The binder covers a mixed surface on UPF0179 protein Mlab_1307 from Methanocorpusculum labreanum: an aromatic helical patch, a loop with accessible backbone, and strands bearing leucines. All structures and outcomes here are computer predictions of binding, not measurements.

Target: MDKEETIVTIVGSVLAHEGAEFVYAGKAAECESCKVAKVCHNAKLREGKRYRVVSVRKTKHDCAVHEGGAKAVEVAETIITAVIPTSQATRRTRITYTPVCDDVFCKGYAFCHPDGLTEKGRYVVLEVLGPYSECPKGTKNLKLVEMRPVPT

Starting 79-residue minibinder: GKIYIKVYWRRSKKGPWMSNDNLPKGVDSIKVTSILPLNKGRYLVFLDFIKNGEEYRAYFFASKETLDEDIEAVKELFR

Co-folded model of the target and the binder:
């Protein structure tokens, strides 16, 4: 069973709550002399990727970049849950997302039009969650998947 | 503390999906409208609820072994 890997890092105290999301922007010039920079800029973090806070540790740190200081947190990459055709629904494959439906009143609209997609964006399918049968137009051969953005 | 079942919700006809941090409380009624079986003993559960005459939708993921408990725990988040 795959467990979601987390990364220990440090974020400004404003972001230090479960569910907070941020884009990792890399080091600031002030970080060159910072004693916690190695933790703050964990080698597993990638510039431009979006992360979410999974847990918050109690330890606070002074930070030249963030007013009010910073806290240690555990983060994971943001995952998008989407409906895609079965023909695209293979783990570890890269896809270009095309919405399967445009019905804004559909109960499953969030999966046919997930937030955060880019028009030319590519994604890797991480998991196939199962068949999707809630399309009001009766569209068949759909799967619910988890995916994440990848560079193009 | 917040419950750890992640619930997504919105007004039924508009707006983006939101998560647990701003769940409406004291809802007037709540109803499970669909339970979709997924792989590996998981379910996607859809809910409708009404607060102050407005209709809302929600969804969350549940496990087969605790499905009834998960549904009741989520309903309690709105009460």
């Amino acid at each position: 069973m795959d467990k979601e890997e987390t990364i220990v890092t440090i974020v400004g105290s404003v972001l230090a709550h479960e569910g907070a999301e941020f884009v990792y922007a890399g080091k600031a010039a002030e970080c060159e002399s910072c004693k916690v920079a190695k933790v703050c800029h964990n080698a597993k973090l990638r510039e431009g990727k979006r992360y979410r806070v999974v847990s918050v540790r109690k330890t606070k740190h002074d930070c030249a970049v963030h007013e009010g200081g910073a806290k240690a947190v555990e983060v994971a990459e943001t995952i998008i849950t989407a409906v895609i055709p079965t023909s695209q629904a293979t783990r570890r494959t890269r896809i270009t997302y095309t919405p399967v439906c445009d019905d804004v009143f559909c109960k499953g609209y969030a999966f046919c039009h997930p937030d955060g997609l880019t028009e030319k964006g590519r994604y890797v399918v991480l998991e196939v969650l199962g068949p999707y049968s809630e399309c009001p137009k009766g569209t068949k051969n759909l799967k619910l998947v988890e995916m994440r953005p990848v560079p193009t | 503390g917040k419950i750890y079942i992640k619930v997504y919700w919105r007004r039924s006809k508009k707006g983006p999906w939101m998560s647990n941090d701003n769940l409406p409380k004291g809802v007037d009624s709540i109803k499970v409208t669909s339970i979709l079986p997924l792989n590996k003993g998981r379910y996607l559960v859809f809910l409708d609820f009404i607060k102050n005459g407005e209709e809302y939708r929600a969804y969350f993921f549940a496990s087969k072994e605790t499905l009834d408990e998960d549904i009741e725990a989520v309903k309690e988040l709105f009460r």

The binder's strands rest on target F111, L129 and L144. Each variant is compared with the baseline, the best design so far.

The first variant combines Y4I and I50E. Binder loop residue Y4 grazes target E18, while I50, on strand 3, has no lasting contact. Computed binding is about level, and the baseline stays. Neither replacement engages the target, and a new salt bridge from binder R42 to target E127 brings no net gain.

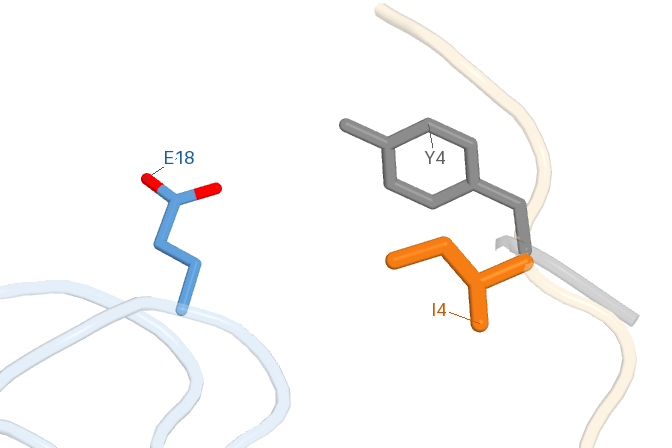
Y4I near target E18, with the old side chain gray, the new one orange and target residues blue. Here and below, any dashes link polar atoms that lie close in one sampled model; only those that persist from model to model count as bonds in the text.

Next come P16R and N39M. Loop residue P16 brushes target D115; N39, on strand 2, hydrogen-bonds to the backbone of target V128 and L129. The variant ranks better and becomes the baseline. M39 keeps the backbone pairing with L129 but loses the V128 bond, and R16 finds no stable partner, so the contacts leave the gain unexplained.

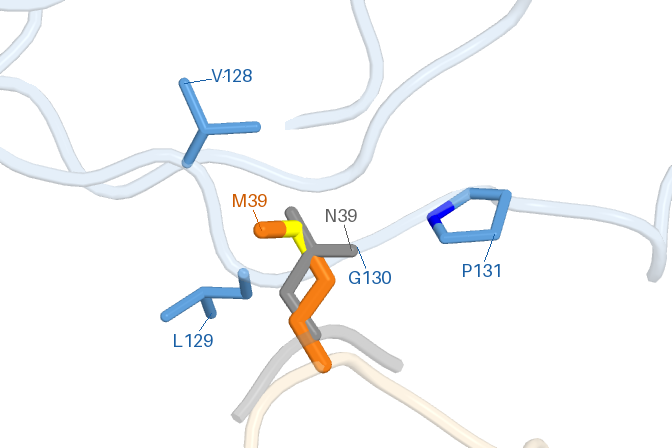
N39M beside target V128, L129, G130 and P131.

W17Y, D21E and Y59F follow. W17 skims target G19 and E21, D21 is unengaged, and Y59, on strand 4, lies against target A110 and F111 while hydrogen-bonding to the K107 backbone. Predicted binding is essentially unchanged, and nothing is kept. F59 retains the packing without the bond, suggesting the hydroxyl is dispensable; binder E21 meets target H17.

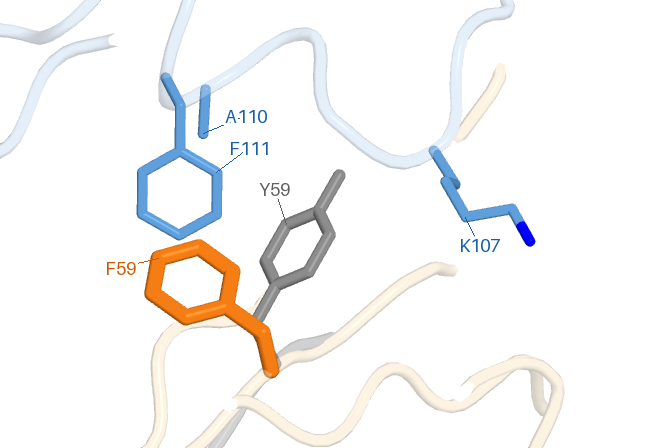
Y59F with target K107, A110 and F111.

Another variant carries Y4K, W17T, Y59M and F61W. Y4 and W17 touch the target lightly, whereas Y59 covers target A110 and F111, and F61 meets target L129. It ranks far worse and is dropped, with no reliable placement of the binder. Losing one ring and enlarging another may spoil the fit of strand 4.

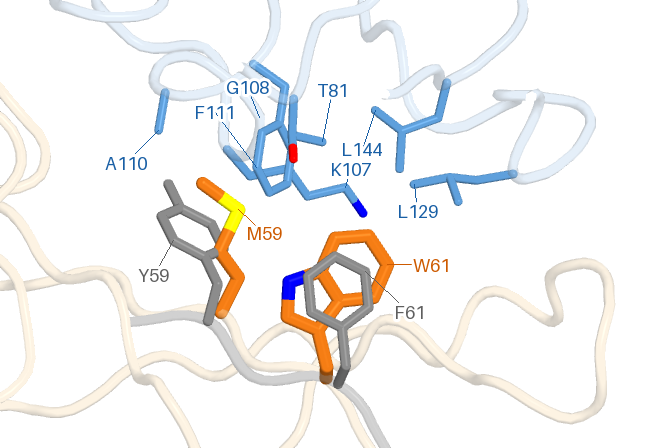
Y59M and F61W amid target A110, F111, L129 and L144.

N20I, S34Q and F46Q alter an unengaged loop residue, a strand 2 serine hydrogen-bonded to target E134, and a strand 3 ring against target K107, F111 and E134. Computed binding falls sharply, so the baseline holds. The bound arrangement is uncertain, but an amide probably replaces the ring's packing poorly, and glutamine may be too long at 34.

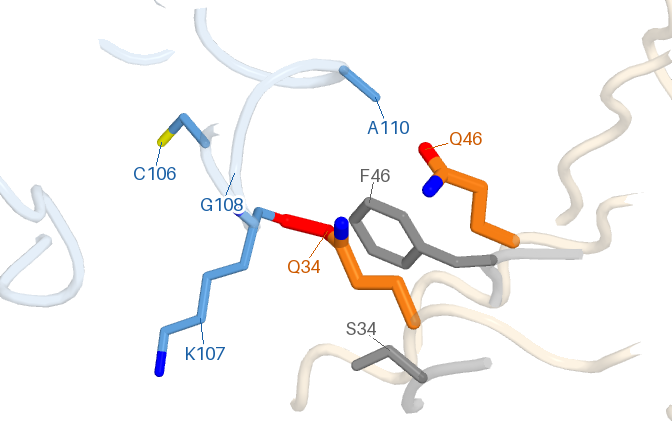
F46Q and S34Q near target C106, K107, G108 and A110, with the old binder overlaid on the new pose.

W17F and D21Y, at loop sites with little or no contact, come with M39N, at the backbone pairing with target L129. This variant is predicted to bind better, and all three carry forward. N39 regains its bond to target V128, F17 brushes target Y109, and binder Y8 bonds to the target K107 backbone. The added bonds may help, although swaps at 39 accompany gains in both directions.

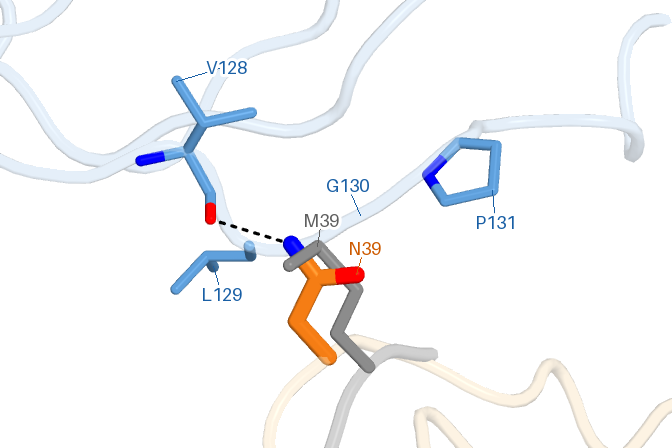
M39N alongside target V128 through P131.

F17Y, Y21E and Y59F change the ring grazing target Y109, a free loop residue and the tyrosine on target F111. The ranking hardly moves, and the baseline remains. Y17 skims target D115, while F59 covers target A110 and F111, again suggesting that the ring matters more than its hydroxyl.

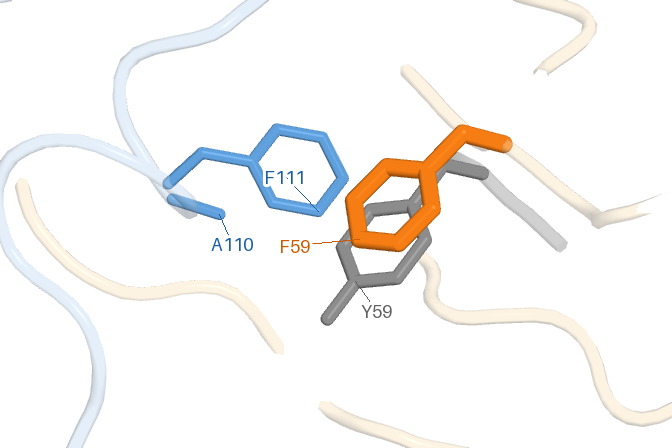
Y59F against target A110 and F111.

L38V and Y59V replace the strand 2 leucine touching target L129 and L144 and the tyrosine on target F111. The pair is computed to be strongly unfavorable and is discarded. No dependable pose emerges; short, branched valines plausibly cannot reach these hydrophobic partners.

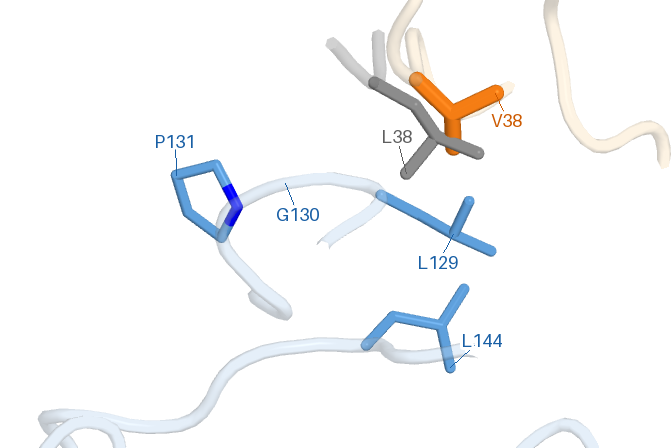
L38V near target L129, G130, P131 and L144.

Y4Q, R10M and F46S come together. Y4 now hydrogen-bonds to target E18, R10 on strand 1 lacks a steady partner, and F46 contacts target K107, F111 and E134. The variant is predicted to bind worse and is set aside. The binder shifts: M10 reaches target A110, but Q4 and S46 are disengaged and binder S34 loses its E134 bond. Removing the ring is a plausible cause, though not an isolated one.

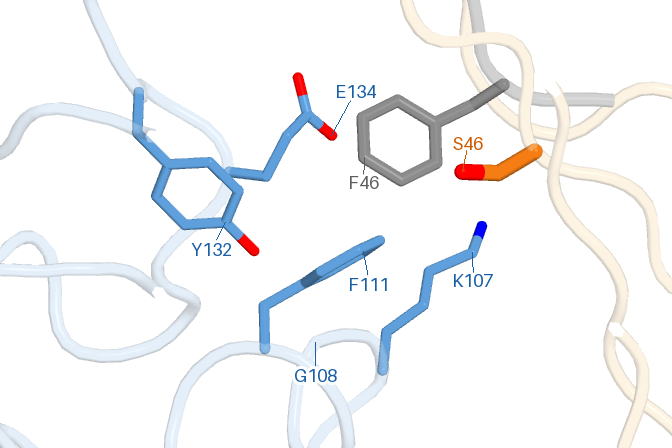
F46S with target K107, F111, Y132 and E134.

F17W and K31E affect the loop ring skimming target Y109 and a strand 2 lysine without steady contact. Computed binding stays about even, and neither is adopted. In a shifted pose, W17 meets target A110 and D115 while binder N39 loses its V128 bond, perhaps an even trade.

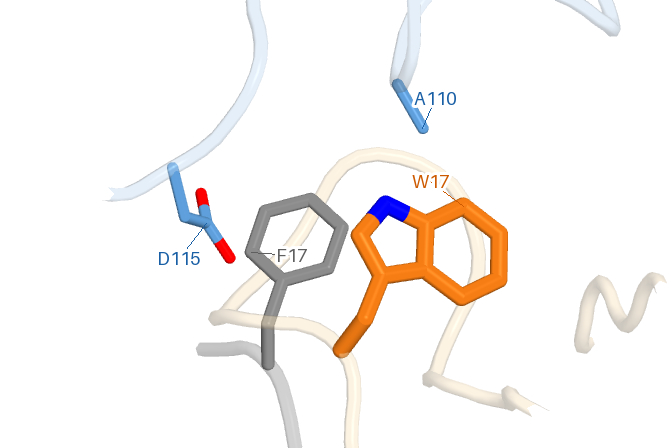
F17W near target A110 and D115, with the old binder overlaid on the new pose.

S12P, Y21E and T66S, all at unengaged loop sites, accompany R57Q on strand 4. R57 bonds to the backbone of target F105 and C106 and leans on K107. By the model, this variant is more likely to bind, and it becomes the baseline. P12 rests on target F105, Q57 keeps the F105 bond, and binder R10 bonds to the backbone of target V104 and C106. Proline may steady the loop, and glutamine removes a positive charge beside K107, but their effects cannot be separated.

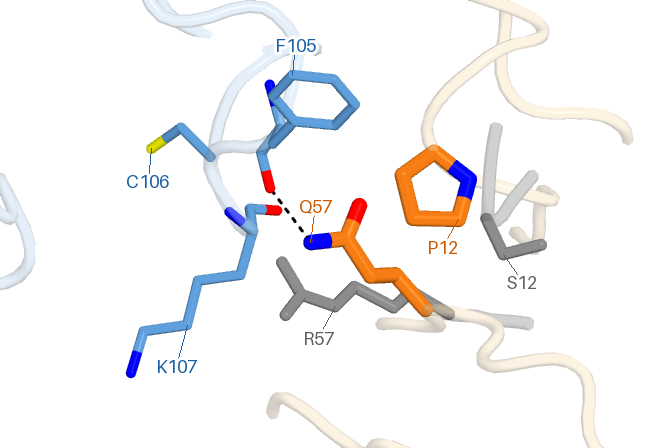
R57Q and S12P beside target F105, C106 and K107.

P12F, R16V, S34E and F46Q are then combined. P12 touches target F105, R16 now forms a salt bridge with target D115, S34 bonds to target E134, and F46 sits among target K107, G108, F111 and E134. Computed binding drops steeply, and none is retained. No convincing pose is found; repulsion between E34 and E134 could compound the loss of the ring and salt bridge.

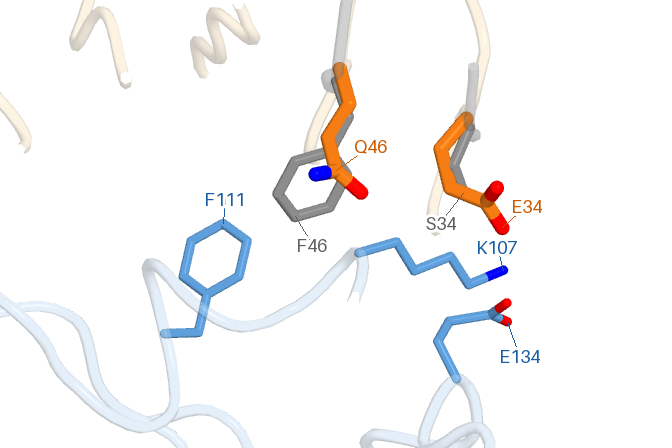
F46Q and S34E near target K107, F111 and E134, with the old binder overlaid on the new pose.

S34K and L44I change the serine bonded to target E134 and a strand 3 leucine on target F111. The variant ranks far worse, leaving the baseline in place. Its placement is unreliable, but lysine may be too bulky despite its complementary charge, or isoleucine's branching may fit F111 poorly.

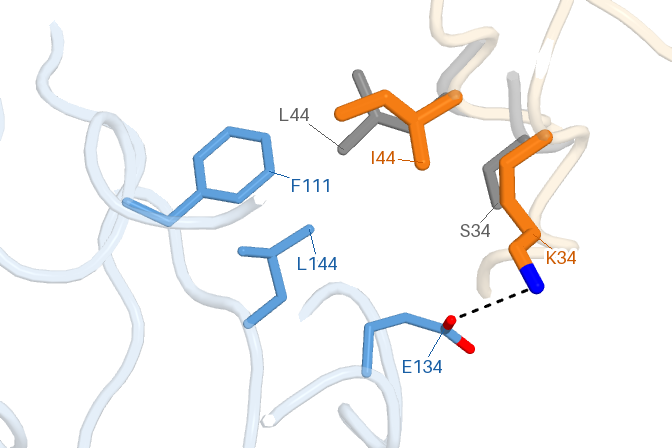
S34K and L44I near target F111, E134 and L144, with the old binder overlaid on the new pose.

S34V and Q57L replace residues hydrogen-bonded to target E134 and the F105 backbone, respectively. The pair is predicted to bind much worse and is not kept. Both new side chains touch target K107, and V34 also meets E134, but both bonds vanish. Nonpolar packing apparently cannot replace them.

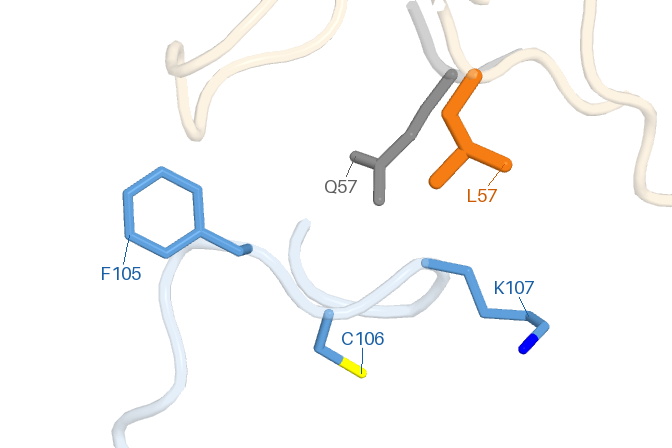
Q57L beside target F105, C106 and K107.

The best design carries S12P, P16R, W17F, D21E, R57Q and T66S. It ranks far better than the start, with moderate confidence in its predicted interface.

Final sequence: GKIYIKVYWRRPKKGRFMSNENLPKGVDSIKVTSILPLNKGRYLVFLDFIKNGEEYQAYFFASKESLDEDIEAVKELFR

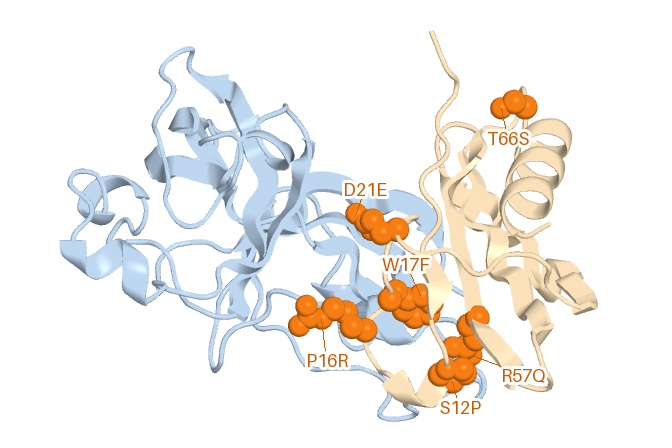
The final complex, with the target pale blue, the binder pale orange and side chains differing from the start as orange spheres.

The predictions favor a hydrophobic binder face: L38 on target L129 and L144, and L44, F46, Y59 and F61 around target F111, with phenylalanine tolerated at 59. Around it they favor a small hydrogen-bonding serine at 34 for target E134, polar R10, N39 and Q57 for the target backbone, and P12 against target F105. Binder loop position 17 accepts various aromatics, and 21 accepts acidic or aromatic residues. Because mutations come in groups, these preferences are inferred. Computed binding goes down in every variant that replaces S34, makes 46 polar or removes the ring at 59, so those are the first changes to avoid.